User: The target is the bacterial toxin YoeB: MMEIKELRDDLKLYLKKHNLLKKYNKAKGLFENNPLHPSLNTEILEPKHRLIYSFRIDIQYRAIFLYIDDNEIEIIAITNHYK

The starting nanobody, numbered sequentially along its chain, is: EVQLVESGGGLVQPGGSLRLSCAASGFTFKYLPISWVRQAPGKGLEWVAVIVPIGDTTDYVDSVKGRFTISRDNAKKSLYLQMNSLRAEDTAVYYCARGLRVYEDGSVTVKVRGQGTLVTVSS

Computed backbone of the complex, before any changes:
């Protein structure tokens, strides 16, 4: 089972500011059960060899993450992704 | 516990081919990226290739693009590196590895690797 490390305080505040906490918690649950769940649209960012990933929180926002252990990831940023 | 065992190295002439294998155990192979790295005599580790299960994608160091192909077989928990058009500069001990980090200064670390398999490319 995959686990997401407790969010940094600045990321919690960002989610609160943008009314994303409920959506984030839903995405977290899907991710921890199956990182490849279709609604997450999990993808690797360029350059791929840095092994930095994202998954969708909603249509506008994505969580940026990396693996810190075999079964644990850390969210390092939340972006308003428009590309 | 995580174990990685490389095989398939040998002596080959320039222009030749080899296929390296890596048997993996002790982790959830399905979710984690696995890499090939190499160490030439007297040099540090160099990242060669990575295969990422999320997105089902691969990437290669520029010097091997078009010549090397990384692949995996989830059922056999195996990783492969097909090496074609080999050159003398490809001579190195090759490792499959987990926990690859490539830092901004170009340095490379891995958390887990096998004992390695020697590839020698010589006329």

Model: All structures and binding outcomes here come from computation, and none is measured.

User: Tell me whether the nanobody's Ile54Asn variant is predicted to gain or lose affinity.

Model: It loses predicted affinity. Neither version of this CDR2 position yields a reliable pose, so contacts cannot say why. The starting design remains the parent.

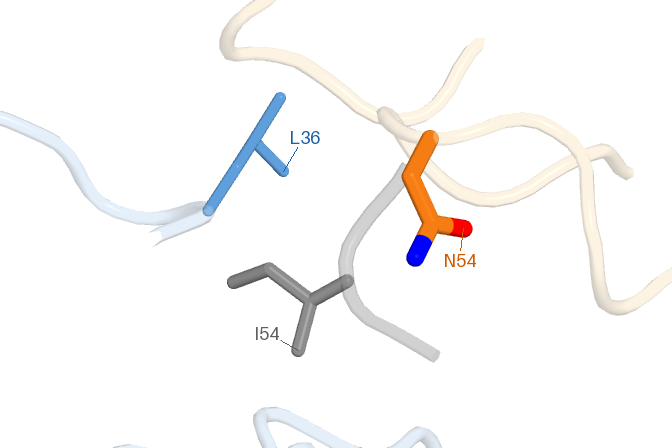
Ile54Asn near target Leu36, with the old binder overlaid on the new pose (old side chain gray, new orange, target residues blue). In every panel, a dashed line is a polar contact in that particular model; only those that persist from model to model count as bonds in the text.

User: Give a verdict on Asp59Phe with Leu100Tyr: tighter, looser or the same?

Model: Looser, as modelled, so both are dropped. These CDR2 and CDR3 mutations leave the pose uncertain, and their effects cannot be separated.

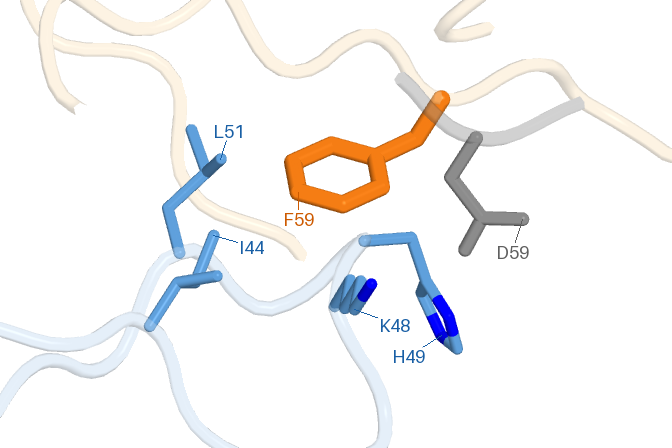
Asp59Phe near target Ile44, Lys48, His49 and Leu51.

User: Is Pro33Gly likely to strengthen binding?

Model: Yes, that is the prediction, and it is kept. The nanobody now has a credible pose, although Gly33 in CDR1 makes no lasting target contact. Removing proline's rigid ring may let the loop fit better.

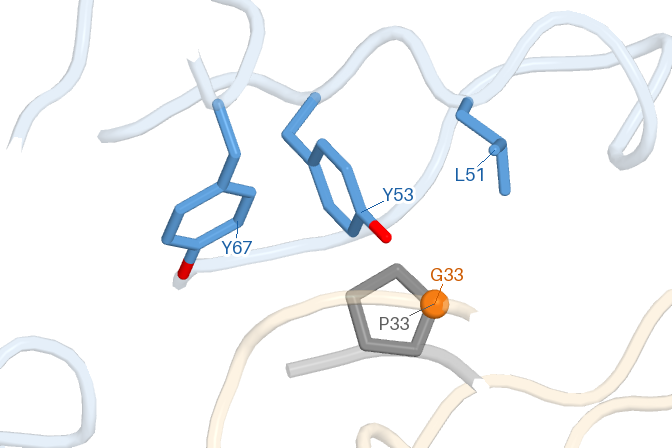
Pro33Gly near target Leu51, Tyr53 and Tyr67.

User: Gain, loss or no change from Ile54Tyr with Gly55Leu?

Model: A predicted gain, and both carry forward. Ile54 rests against target Leu36 and Tyr53, whereas Tyr54 meets target Leu36, Thr42 and Tyr67, hydrogen-bonding to the last. Leu55 reaches target Glu43, Ile44 and Tyr53, where glycine has no stable contact. Covering more of this largely hydrophobic patch probably helps, though neither mutation can be credited alone.

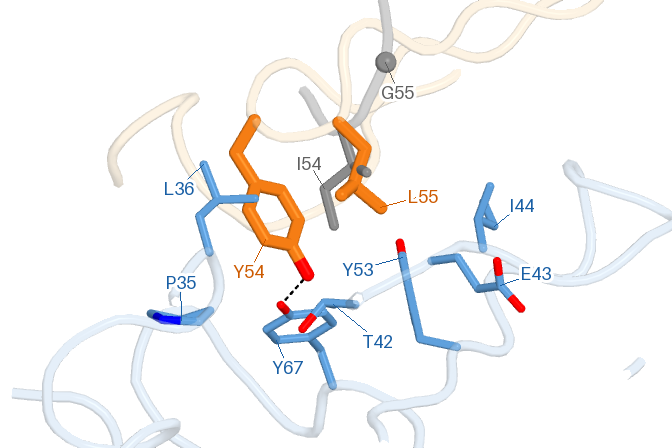
Ile54Tyr and Gly55Leu near target Leu36, Ile44, Tyr53 and Tyr67.

User: Explain whether Thr57Tyr gains or loses affinity compared with the parent.

Model: It loses computed affinity and is discarded. This CDR2 residue keeps its contact with target Lys48 and adds Ile44, but binder Leu32 comes away from target Asp69. The bulky ring may shift the nanobody at CDR1's expense.

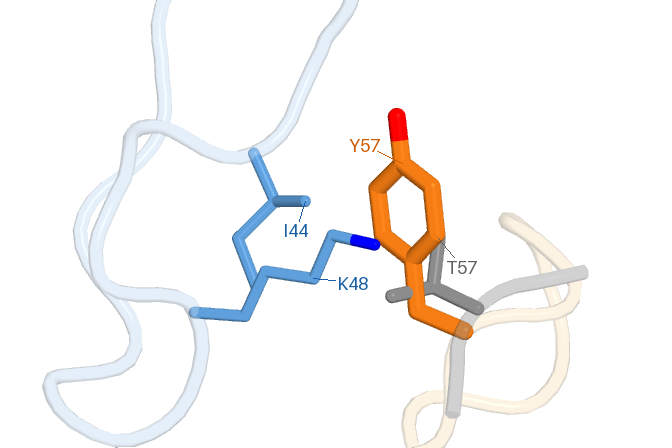
Thr57Tyr beside target Ile44 and Lys48.

User: Tell me whether Pro53Gly gains or loses affinity.

Model: It gains predicted affinity and joins the parent. Neither residue engages the target, but elsewhere in CDR2, Val50 meets target Leu51 and Thr57 meets target Ile44. Binder Asp59 hydrogen-bonds to the backbone of target His49 and moves away from the like-charged Glu46. A freer loop may seat these neighbours better.

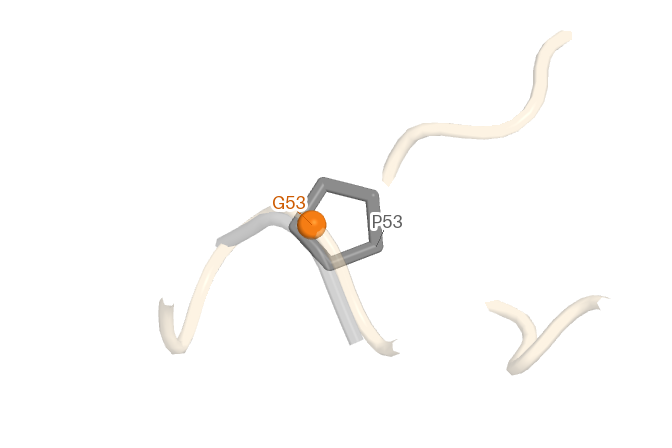
Pro53Gly, with no target residue close enough to draw.

User: Your verdict on Arg101Glu with Tyr103Arg: tighter, looser or the same?

Model: Far looser in the prediction, so the parent stands. In its CDR3, Arg101 only grazes target Leu66 and Tyr103 has no stable contact, yet the variant loses any reliable pose. Such sparse contacts don't explain the drop.

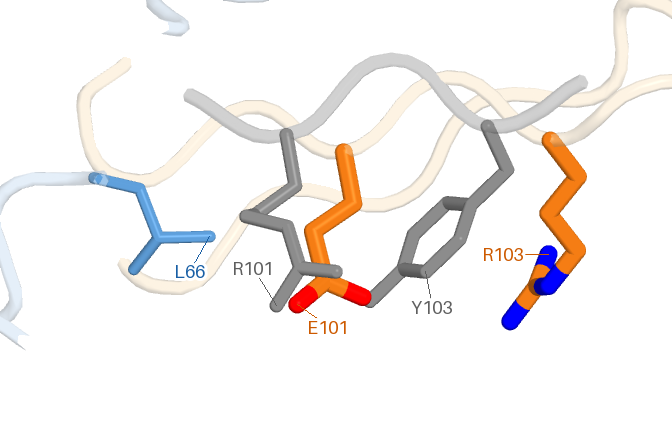
Arg101Glu and Tyr103Arg with target Leu66.

User: Is Gly33Pro with Glu104Leu likely to strengthen binding?

Model: No, the pair is predicted to weaken it and is dropped. Gly33 skims target Tyr53; proline presses against target Leu51, while binder Tyr31 loses target Met2, Pro35 and Tyr67. Position 104 in CDR3 just brushes target Arg50 either way. Proline is the likelier cause, since removing it alone helps.

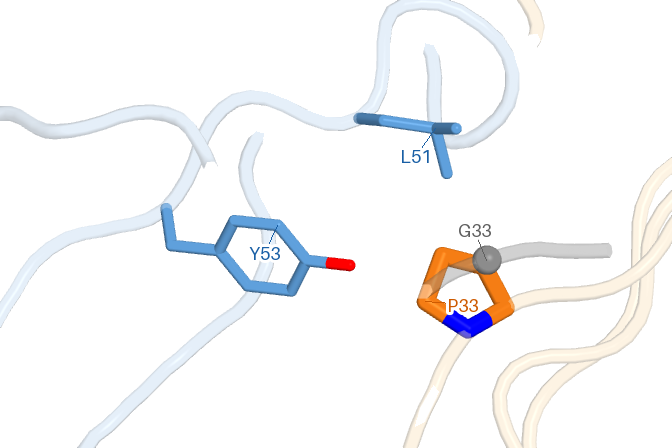
Gly33Pro beside target Leu51 and Tyr53.

User: Gain, loss or no change from Gly33Ser?

Model: A computed loss, so glycine stays. Serine contacts target Leu51 and hydrogen-bonds to target Tyr53, but binder Tyr31 loses the same partners as with proline. Even a small side chain here seems to displace that ring.

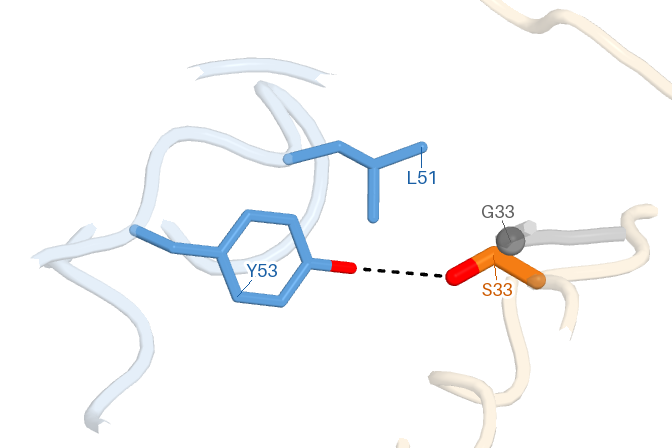
Gly33Ser beside target Leu51 and Tyr53.

User: Explain whether Val50Phe gains or loses affinity against the parent.

Model: It loses predicted affinity and is set aside. This CDR2 valine touches target His49 and Leu51, and phenylalanine adds Ile44 and Lys48. However, binder Thr57 loses target Ile44, and binder Asp59 loses its hydrogen bonds to target His49, suggesting crowding.

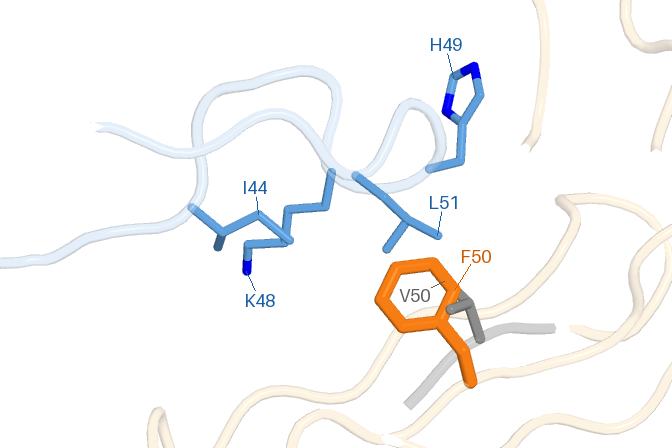
Val50Phe among target Ile44, Lys48, His49 and Leu51.

User: Tell me whether Tyr54His gains or loses affinity.

Model: Neither; predicted affinity is about the same, and tyrosine stays. Histidine preserves the contacts with target Leu36 and Tyr67, including the hydrogen bond, and adds target Tyr53. Either polar aromatic ring appears to serve.

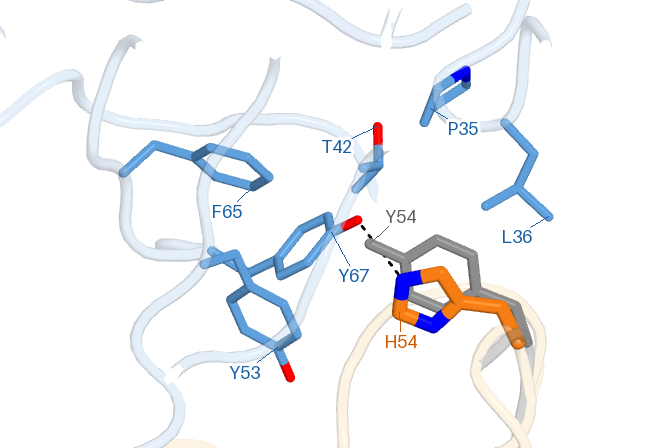
Tyr54His near target Leu36, Tyr53 and Tyr67.

User: Give a verdict on Ile34Met: tighter, looser or the same?

Model: Tighter, as modelled, and it is retained. Neither residue holds the target, so methionine may act by adjusting CDR1 from within. The backbone of binder Tyr31 gains a hydrogen bond to target Asp70, although some CDR2 packing against target His49 and Leu51 goes.

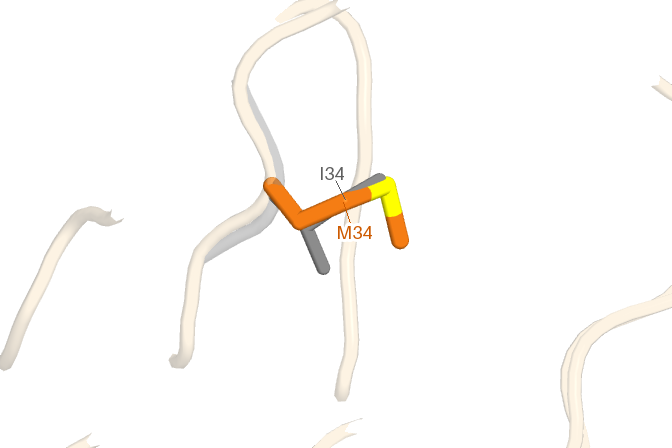
Ile34Met, with no target residue close enough to draw.

User: Is Thr57Val likely to strengthen binding?

Model: Yes, stronger binding is expected, and valine carries forward. Both residues lie against target Ile44 and Lys48. Replacing a hydroxyl with a methyl plausibly suits isoleucine and lysine's hydrocarbon stem, without tyrosine's bulk.

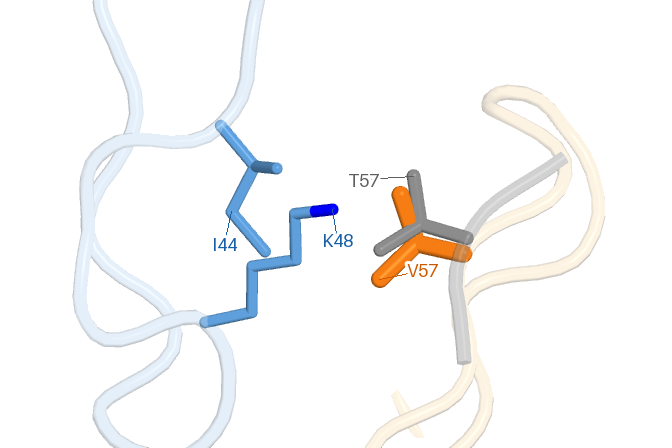
Thr57Val beside target Ile44 and Lys48.

User: Gain, loss or no change from Lys30Arg with Asp59Asn?

Model: A large predicted loss, so neither is kept. Position 30 in CDR1 retains its backbone hydrogen bond to target Asp70. Asp59 lies against target Lys48 and hydrogen-bonds to His49, whereas asparagine scarcely reaches either. Losing the negative charge beside lysine may be responsible, but no variant isolates it.

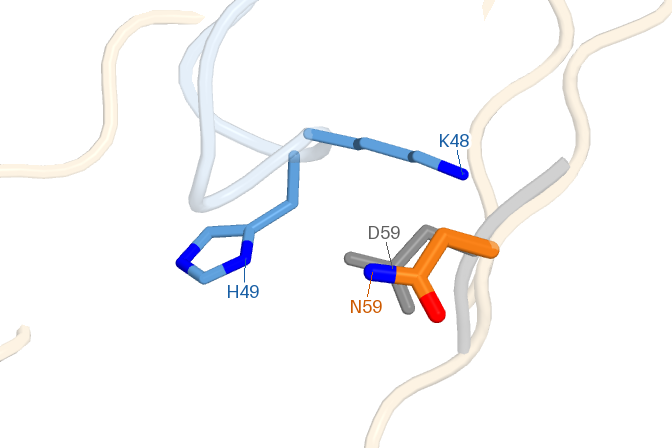
Asp59Asn beside target Lys48 and His49.

User: Explain whether Leu55Thr gains or loses affinity relative to the parent.

Model: It loses modelled affinity, and leucine stays. The shorter, polar threonine gives up the contact with target Tyr53. Binder Thr28, Lys30 and Tyr31 also lose their hydrogen bonds to target Asp70, and a new salt bridge to it from binder Arg98 apparently cannot compensate.

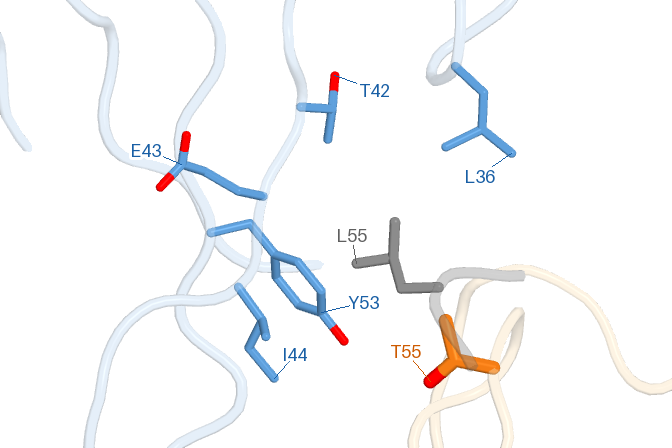
Leu55Thr near target Leu36, Ile44 and Tyr53.

User: Tell me whether Val110Pro gains or loses affinity.

Model: It gains predicted affinity and enters the parent. Neither residue has a lasting target contact, but proline may stiffen CDR3. Binder Val102 now reaches target Arg50, and binder Val50 reaches target Lys48. The gain comes despite binder Asp59 losing its hydrogen bonds to target His49, and binder Arg98 its salt bridge to target Asp69.

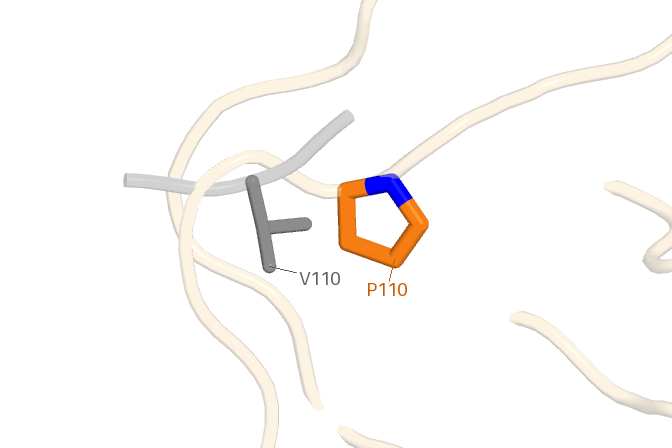
Val110Pro, with no target residue close enough to draw.

User: Your verdict on Phe29Tyr with Leu55Lys: tighter, looser or the same?

Model: Much looser by prediction, and both are rejected. Position 29 in CDR1 loses a faint contact with target Asp70, and position 55 loses target Tyr53. The same CDR1 hydrogen bonds vanish as with Leu55Thr, which implicates leucine's removal, though Tyr29 may contribute.

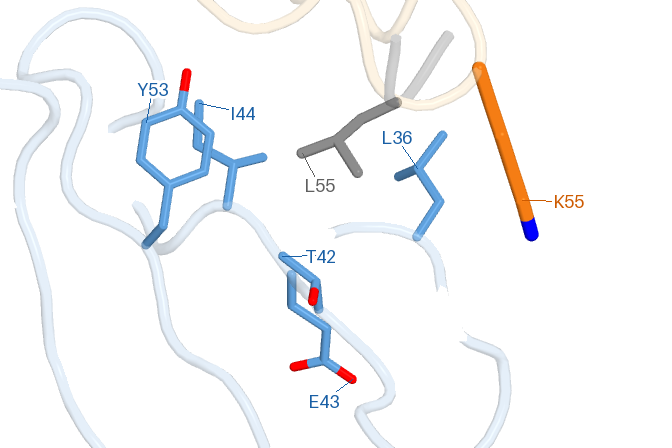
Leu55Lys near target Leu36, Ile44 and Tyr53.

User: Is Leu32Gln likely to strengthen binding?

Model: No, it is predicted to weaken it greatly, so leucine remains. Leu32 nestles against target Tyr67, Asp69 and Asp70, bonding to Asp70 through its own backbone. Glutamine only hydrogen-bonds to that residue's backbone. Binder Lys30 and Tyr31 lose their bonds to Asp70, and Tyr31 leaves target Tyr67, suggesting that leucine's nonpolar packing anchors CDR1.

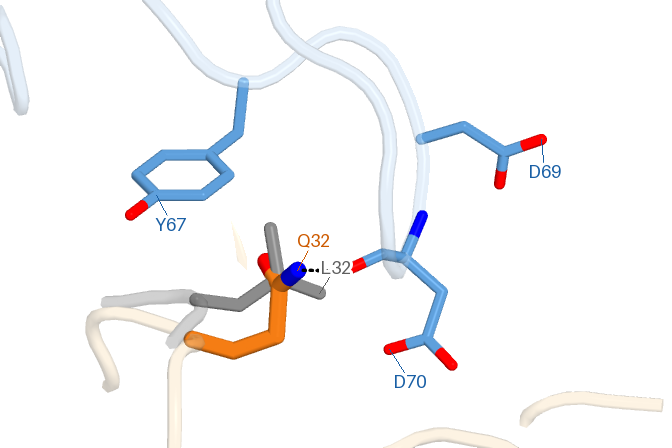
Leu32Gln beside target Tyr67, Asp69 and Asp70.

User: Which design is best overall?

Model: The one carrying Pro33Gly, Ile34Met, Pro53Gly, Ile54Tyr, Gly55Leu, Thr57Val and Val110Pro. It is predicted to bind far better than the start, with a confidently modelled interface: EVQLVESGGGLVQPGGSLRLSCAASGFTFKYLGMSWVRQAPGKGLEWVAVIVGYLDVTDYVDSVKGRFTISRDNAKKSLYLQMNSLRAEDTAVYYCARGLRVYEDGSVTPKVRGQGTLVTVSS

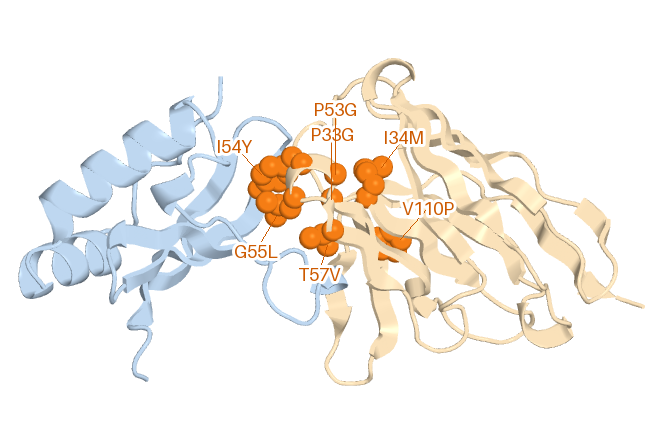
The final complex, with the target pale blue, the binder pale orange and mutated side chains as orange spheres.

User: What does this target want from a binder?

Model: The predictions favor a CDR1 that hydrogen-bonds to target Asp70 through Thr28 and the backbone of residues 30 to 32. Its aromatic Tyr31 covers target Met2, Pro35 and Tyr67, with hydrophobic Leu32 alongside.

In CDR2, they favor a hydrogen-bonding ring at 54 for target Tyr67, leucine at 55 for target Tyr53, and compact valines at 50 and 57 around target Lys48, probably with aspartate at 59. Binder Trp47 and Val102 add contacts at target His49. Glycines at 33 and 53, methionine at 34 and proline at 110 seem to help by shaping the loops.

They disfavor bulky rings at binder positions 50 and 57, polar replacements at 32 and 55, and serine or proline at 33. Extra contacts at one position often fail to pay when its neighbours lose theirs.